# Shaping a minibinder for a LuxR-type protein

The target is an HTH luxR-type domain-containing protein from Streptomyces.

Target sequence: MTTTTIAKVVLARRERQVLQGLATGNTLAQVALDLKIREGTANGYLKLAKNKLSGVSDTAAAVAAGYATEAIEPPPFLDPEALFLPREQRDLVPLIARGMAAAQMATELDRPVADIRADGRDLLLTLQARNRAHLITRAWQFRILTADQVTTWLR

Starting binder sequence: SEEEVQKKADELQGPYNQIWNTLEARYKELKKSGEDKEEAEKIKKKLIVLNALLADIGGFGLTLDEIKKLEEKAEKLKPYLTS

In silico complex, binder last:
Amino acid sequence: MTTTTIAKVVLARRERQVLQGLATGNTLAQVALDLKIREGTANGYLKLAKNKLSGVSDTAAAVAAGYATEAIEPPPFLDPEALFLPREQRDLVPLIARGMAAAQMATELDRPVADIRADGRDLLLTLQARNRAHLITRAWQFRILTADQVTTWLR
Amino acid sequence: SEEEVQKKADELQGPYNQIWNTLEARYKELKKSGEDKEEAEKIKKKLIVLNALLADIGGFGLTLDEIKKLEEKAEKLKPYLTS
Repeated sequence: MTTTTIAKVVLARRERQVLQGLATGNTLAQVALDLKIREGTANGYLKLAKNKLSGVSDTAAAVAAGYATEAIEPPPFLDPEALFLPREQRDLVPLIARGMAAAQMATELDRPVADIRADGRDLLLTLQARNRAHLITRAWQFRILTADQVTTWLR
Repeated sequence: SEEEVQKKADELQGPYNQIWNTLEARYKELKKSGEDKEEAEKIKKKLIVLNALLADIGGFGLTLDEIKKLEEKAEKLKPYLTS
């Protein structure tokens, strides 16, 4: 019997700070301003973080991997019962966490791209998420996305 | 290009994140003090409109034309959101 676990990832301090800022819905420019560094420098730290997080290419995927590997700390959990999330919206969460674009999600779910775009927009609204990285954080807080799920595709 | 669209979406999001943070801080202040319930309700309505705008900007598979239309919509809403 093999225990399926993902090794913890340790980011350098600036890498962690940049990824955590993006995870809360800030833009890279805003994070750079908050840290008093140039945006290009912040982008460099983000790239290093993505490389350490299994080489993910997407920031939302980096946030999901970051939580699952404990590289960044999520905000406090929220009551899942305080949120109603329709299945069409909920089904997008793991695909967004994998870094899928709308066309890829449409293929995966065998649904029209227009419907995926509408459900994705409604998902952002339902979760009060400012962008896709923040959506992952909100989904984690409501326990819609969990470490067990993320480790399944990071193996 | 998809990369160009995402860059423009991020640039559009930034100022409206700042408006959100300002409105949310003001709302918390009014709720804590219990003062001016009418002002608190006006801010709550602005936050609802702003949440919808931010959801549009964060949308999946946006085109450059859609971003341009969202820039126009955001600019028209700005006076209301910042009043």

Every structure and every change in binding described here is a computed prediction, not a measurement.

## Helix 2 and the loop that follows it

Step 1 applies N21Y+G58Q+F60E to the starting binder. Its N21 hydrogen-bonds to target R130, G58 grazes target L124 and R132, and F60 nestles among target I96, M105, G120, L124 and R132. The likely effect is that predicted binding gets much weaker. No reliable bound arrangement emerges. Putting a charged glutamate on a largely hydrophobic patch is a plausible cause, though the other mutations may share the blame.

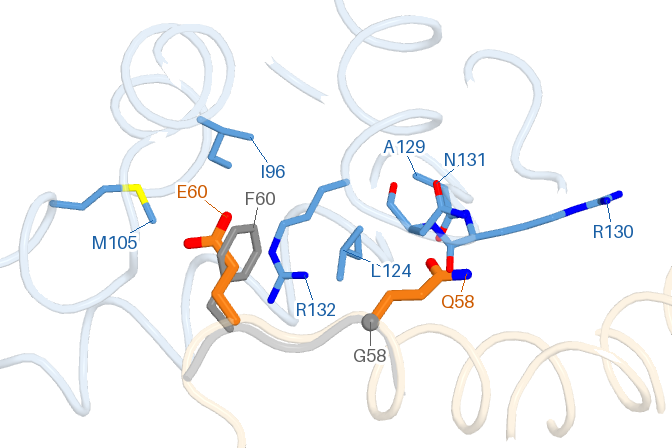
F60E and G58Q laid onto the earlier pose near target I96, M105, L124 and R132, with old side chains gray, new ones orange and target residues blue. These views use one predicted model apiece and draw its polar contacts as dashes; the text counts only contacts that most of the models share.

Step 2 tries A55L on helix 2, where the alanine rests against target L125. In silico, the variant's affinity declines sharply relative to the running best, still the starting design. The binder no longer docks convincingly. Leucine suits a hydrophobic neighbor chemically, so the trouble is probably a side chain too long for the space.

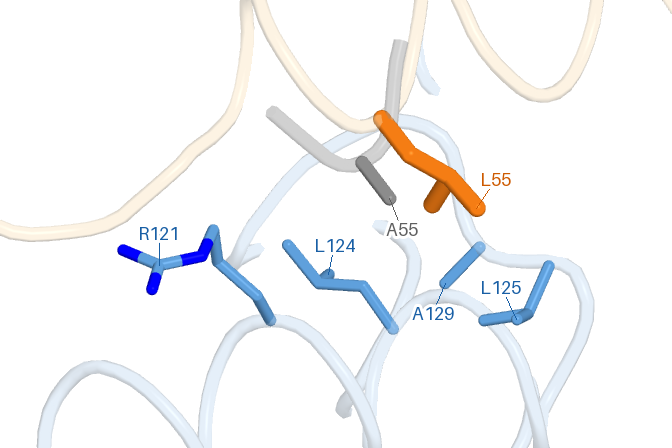
A55L beside target R121, L124 and L125.

Step 3 makes G61D in the loop, at a glycine that only brushes target A102, R117 and R132. This mutant looks like an improvement in the predictions and becomes the running best. The aspartate settles against target A102, which suggests that it gains from a surface glycine can hardly reach.

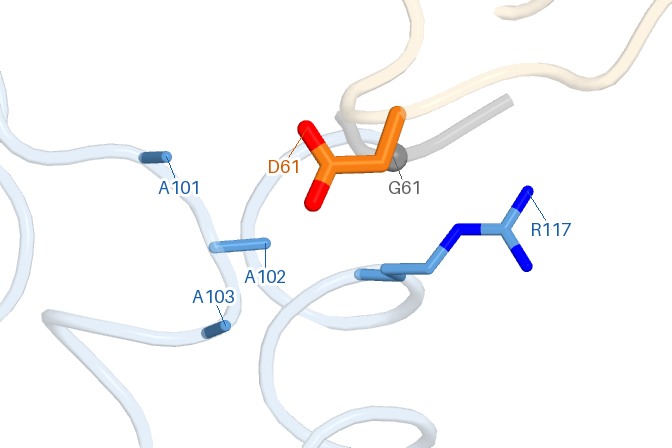
G61D near target A101, A102, A103 and R117.

Step 4 adds N51L+G58S on helix 2. Binder N51 touches target L125 and Q128 and hydrogen-bonds to the L125 backbone, while binder G58 skims target L124 and R130. With this pair, the binder is predicted to end up binding better, and both mutations are kept.

The new L51 lies against target Q128, and the backbone of S58 hydrogen-bonds to target R132. Helix 1 also adjusts, gaining hydrogen bonds to target N26 and R130 and losing others to G25 and Q30. The benefit could come from either mutation, directly or through this adjustment.

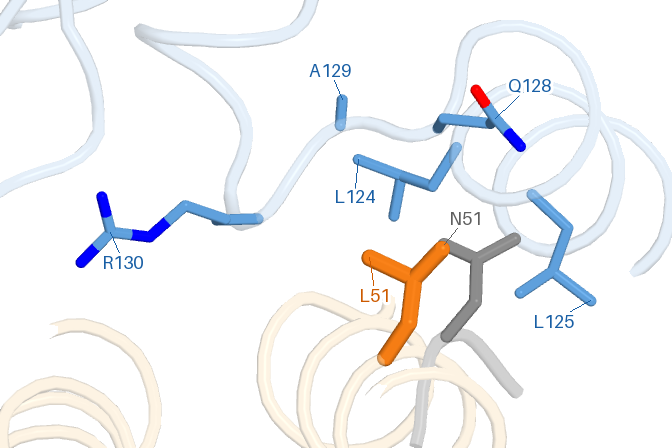
N51L beside target L125, Q128 and R130.

Step 5 tests D61I. In the running best, the aspartate now touches target A101 and A102 and hydrogen-bonds to the backbone of A102 and A103. The expected effect is that binding gets much weaker, so D61 stays. Isoleucine makes only a backbone hydrogen bond to target R117. A carboxylate can accept hydrogen bonds from backbone NH groups and a hydrocarbon cannot, which probably accounts for part of the loss.

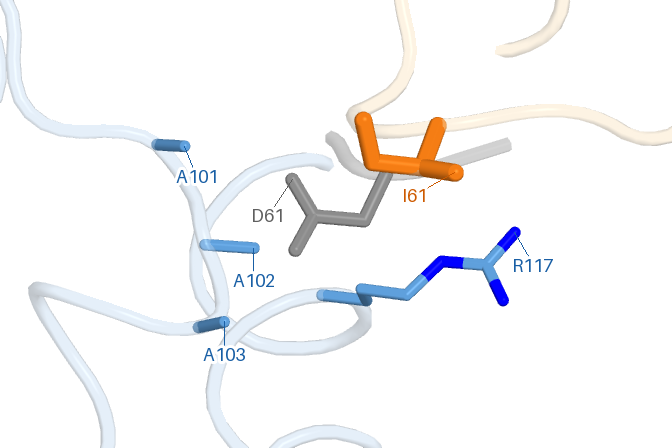
D61I near target A102, A103 and R117.

## Helix 1 and the face of helix 2

Step 6 makes E2R near the start of helix 1, where the glutamate has no lasting contact with the target. In silico, affinity is on par with the running best, and the mutation is not kept. The arginine only grazes target A101, apparently too lightly for the charge reversal to matter.

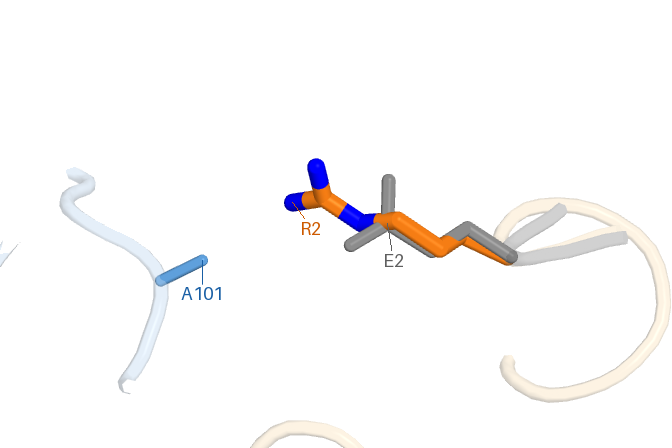
E2R near target A101.

Step 7 tries A55Y, replacing an alanine that now sits against target L124 and L125. Honestly, the modelled mutant looks like a long step backward, and it is dropped. It has no dependable pose, and as with leucine, crowding is the likely reason.

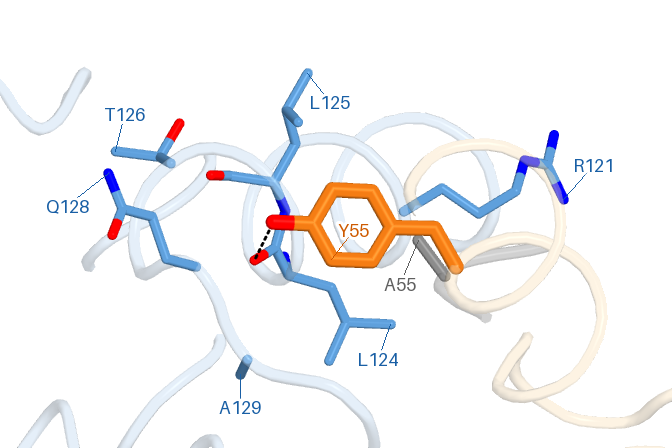
A55Y among target R121, L124, L125 and Q128.

Step 8 combines Q13Y+G14F+A55V. On helix 1, Q13 touches target T27 and hydrogen-bonds to target N131, while G14 scarcely reaches T27. Binder A55 still meets target L124 and L125. As for this trio, the binder is predicted to bind better, and all three mutations enter the running best.

Binder Y13 keeps the bond to target N131, adds one to the G25 backbone, and lies against T27, R130 and N131. Binder F14 covers target T27, A29, Q30 and L33, and V55 reaches target R121 as well as both leucines. The rings plausibly bury more surface, and compact valine may fit where longer side chains do not, but no single mutation can take the credit.

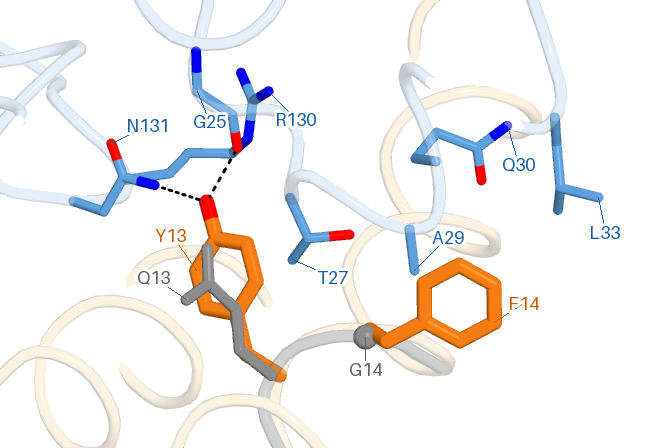
Q13Y and G14F near target G25, T27, A29, Q30, L33 and N131.

Step 9 makes V55A+D61G+E66I. Binder V55 touches target R121, L124 and L125, D61 bonds to the target backbone at A102 and A103, and E66 on helix 3 forms a salt bridge with target R117. The predicted effect is that binding gets much weaker, and the set is discarded. A55 loses target R121, G61 offers only a backbone hydrogen bond to target R117, and I66 finds no steady partner. Each loss may contribute.

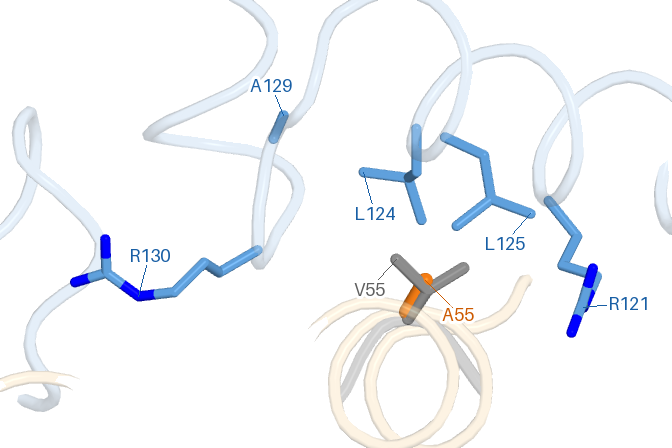
V55A beside target R121, L124 and L125.

Step 10 tries Y13W+V55M. The tyrosine bonds to target G25 and N131, and the valine sits against target R121, L124 and L125. Computed affinity falls far below that of the running best. There is no trustworthy pose to inspect. Tryptophan lacks tyrosine's hydroxyl and methionine is longer than valine, so either could spoil the fit.

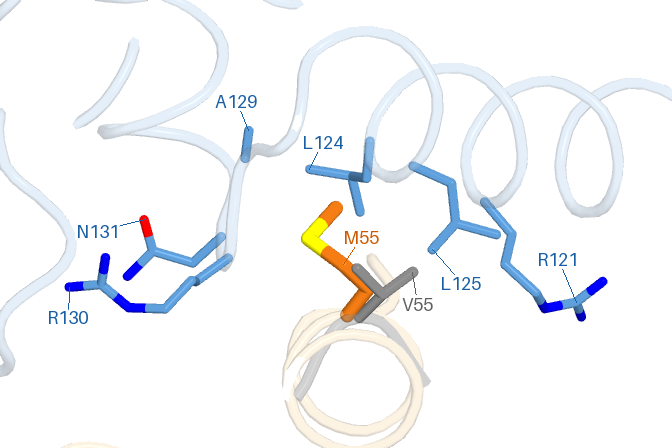
V55M laid onto the earlier pose near target R121, L124 and L125.

Step 11 makes V55W alone, at the same valine beside target R121, L124 and L125. In the predictions, this mutant looks like a major setback. It finds no convincing placement, as would be expected if the large indole ring overfills a tight site.

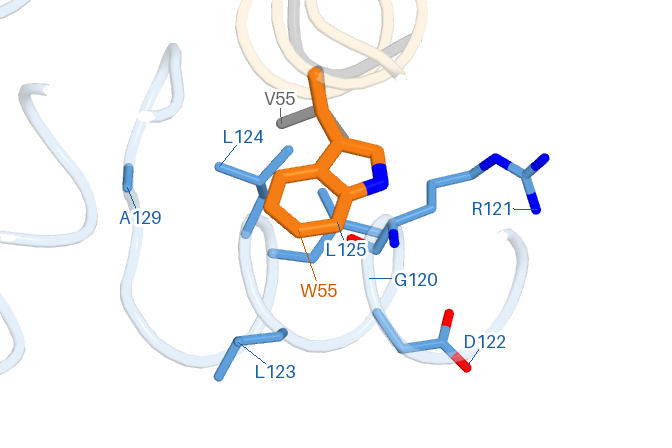
V55W laid onto the earlier pose among target G120, R121, L124 and L125.

## Helix 3

Step 12 swaps two charges with E71K+K76E. Neither original residue is in steady contact with the target. The binder is expected to end up binding about as well as before, and the running best stands. The new side chains find no partners either, which probably explains the indifference. Binder F14 loses its contact with target T27 at no evident cost.

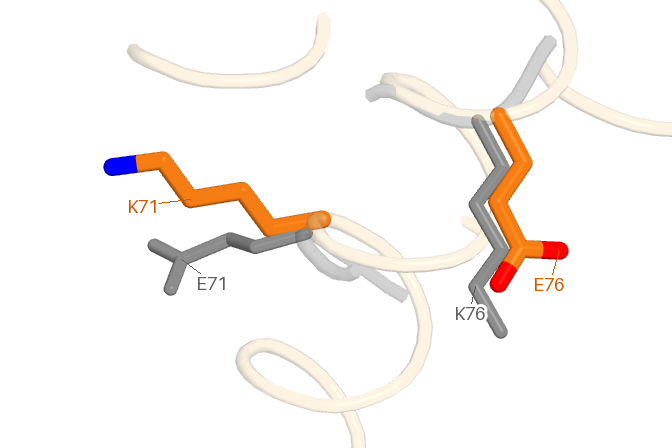
E71K and K76E, with no target residue close enough to be drawn.

## The target's hydrophobic patches and their rims

Step 13 tests V55N, again at the valine touching target R121, L124 and L125. The likely effect is that modelled binding gets much weaker. No reliable complex forms. Asparagine is close to valine in size, so bulk alone is a poor explanation. More probably, its amide gives up water without finding hydrogen-bond partners beside the leucines.

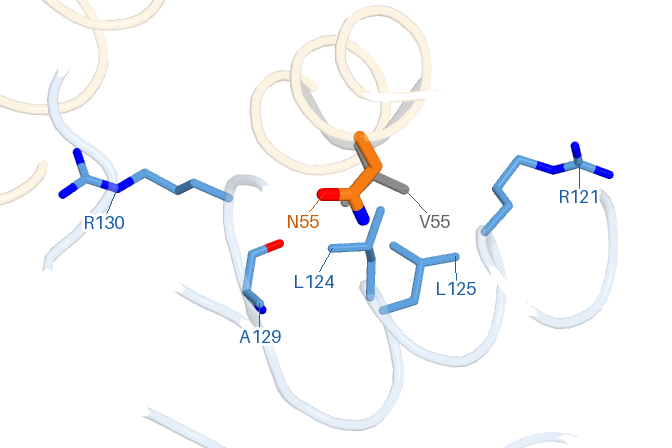
V55N beside target R121, L124 and L125.

Step 14 makes F60M in the loop, where the ring contacts target I96, M105, G120 and R132. In silico, affinity is level with the running best, which keeps F60. Methionine touches target I96, A102 and M105 and preserves the backbone hydrogen bond to R117. Nearby, binder S58 takes over from G59 in bonding to target R132, and binder D61 loses its hold on target A102. A flexible hydrophobic side chain seems able to stand in for the ring.

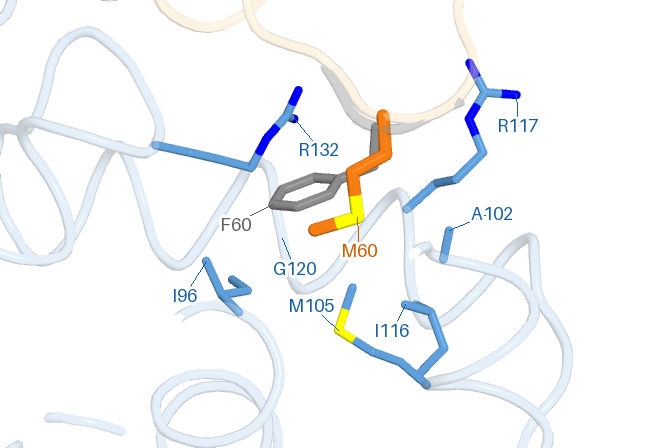
F60M near target I96, A102, M105, R117 and R132.

Step 15 applies Y13D+W20E to helix 1. Binder Y13 contacts target G25, T27, R130 and N131, and W20 also leans on target R130. Honestly, the prediction looks like a large step backward. The variant cannot be placed with confidence. Acids might seem natural partners for an arginine, but aromatic rings can lie along its side chain, and losing that packing may outweigh any attraction. The two mutations cannot be judged separately.

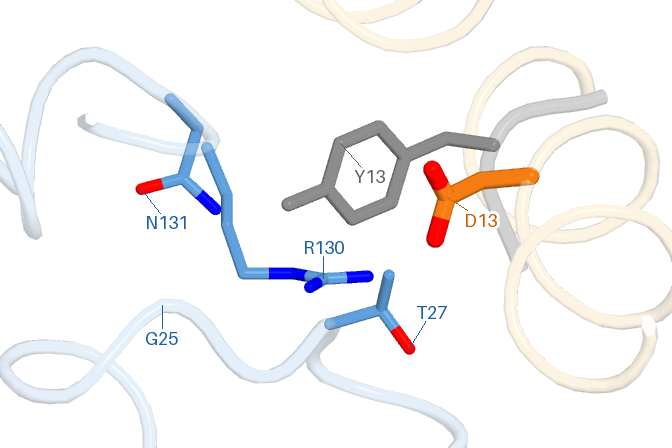
Y13D near target G25, T27, R130 and N131.

Step 16 pairs L51F+E66L. Binder L51 touches target L125, Q128 and R130, while E66 makes the salt bridge to target R117. As for this pair, the binder is predicted to bind far worse, and neither mutation is kept. F51 adds a contact with target A129, but L66 has no steady partner, and binder D61 loses its hydrogen bonds to target A102 and A103. These polar losses may dominate, although the larger ring could also disturb the fit.

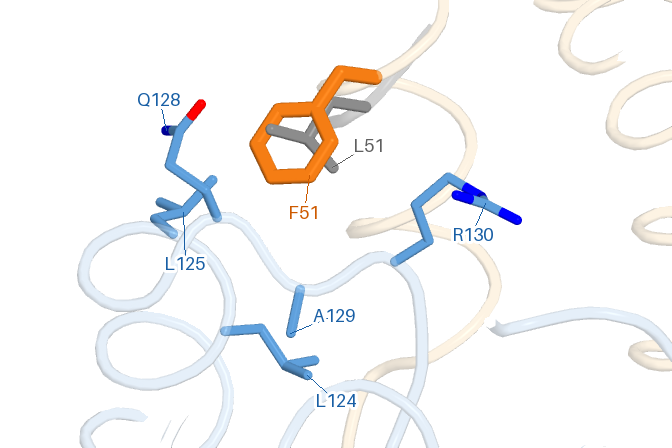
L51F beside target L125, Q128, A129 and R130.

Step 17 makes F14D+D61A+L62N. Binder F14 covers target T27, A29, Q30 and L33, D61 holds target A102 and A103, and L62 lightly brushes target R117. The computed effect is that binding gets much weaker, so the running best is unchanged. The binder shifts to a different pose, with D14 forming a salt bridge to target R38 and a hydrogen bond to target T41, while A61 and N62 make no lasting contact. Removing contacts from helix 1 and the loop together probably undermines the original pose, and the new bonds do not appear to compensate.

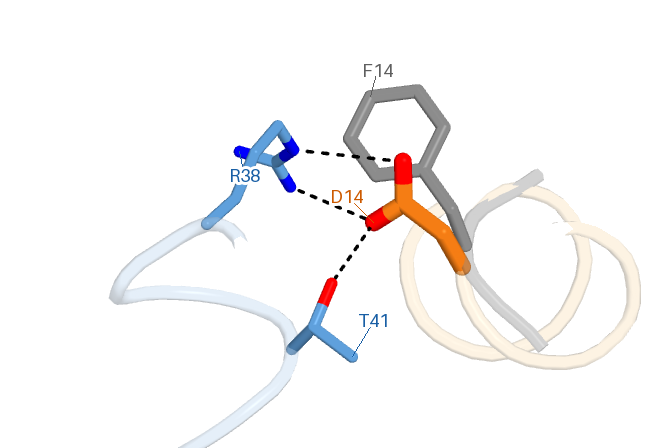
F14D near target R38 and T41, with the old binder laid onto the new pose.

## The whole interface

The best design overall comes from step 8. It carries Q13Y+G14F+N51L+A55V+G58S+G61D and is predicted to bind far better than the start.

Final binder sequence: SEEEVQKKADELYFPYNQIWNTLEARYKELKKSGEDKEEAEKIKKKLIVLLALLVDISGFDLTLDEIKKLEEKAEKLKPYLTS

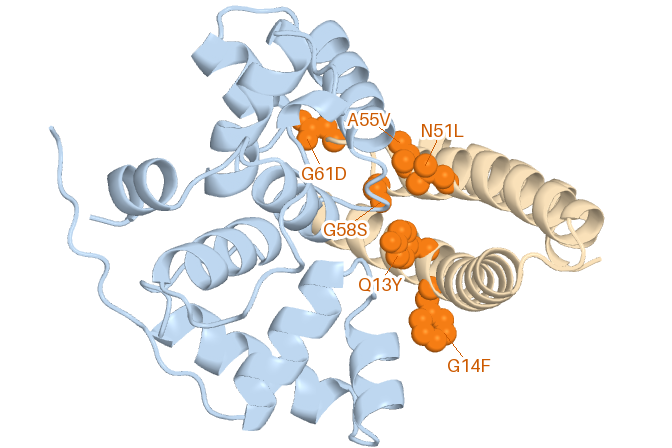
The whole final complex, with the target pale blue, the binder pale orange and side chains that differ from the start as orange spheres.

On binder helix 1, the predictions favor aromatic residues: Y13 packing and hydrogen-bonding between target G25 and N131, F14 covering the patch from target T27 to L33, and W20 against target R130. The evidence for each comes from combined mutations. Binder N17, Q18 and N21 supply hydrogen bonds alongside them.

On helix 2, position 55 calls for a small hydrophobic side chain against target L124 and L125. Valine appears in the best design and alanine is tolerated, whereas leucine, tyrosine, tryptophan and asparagine each cut predicted binding sharply. Binder L51 and S58 are favored as a pair.

In the loop, the predictions favor phenylalanine or methionine at position 60, against target I96 and M105, and aspartate at 61, bonding to the target backbone at A102 and A103. Binder D56 and E66 pair with target R121 and R117, respectively, and look worth keeping, though D56 is never varied and E66 never alone. Charge reversals at binder positions 2, 71 and 76 change little. What the predictions argue against is bulk or polarity at 55, trading the interface's aromatic rings for acids, and replacing well-placed carboxylates with hydrocarbon side chains.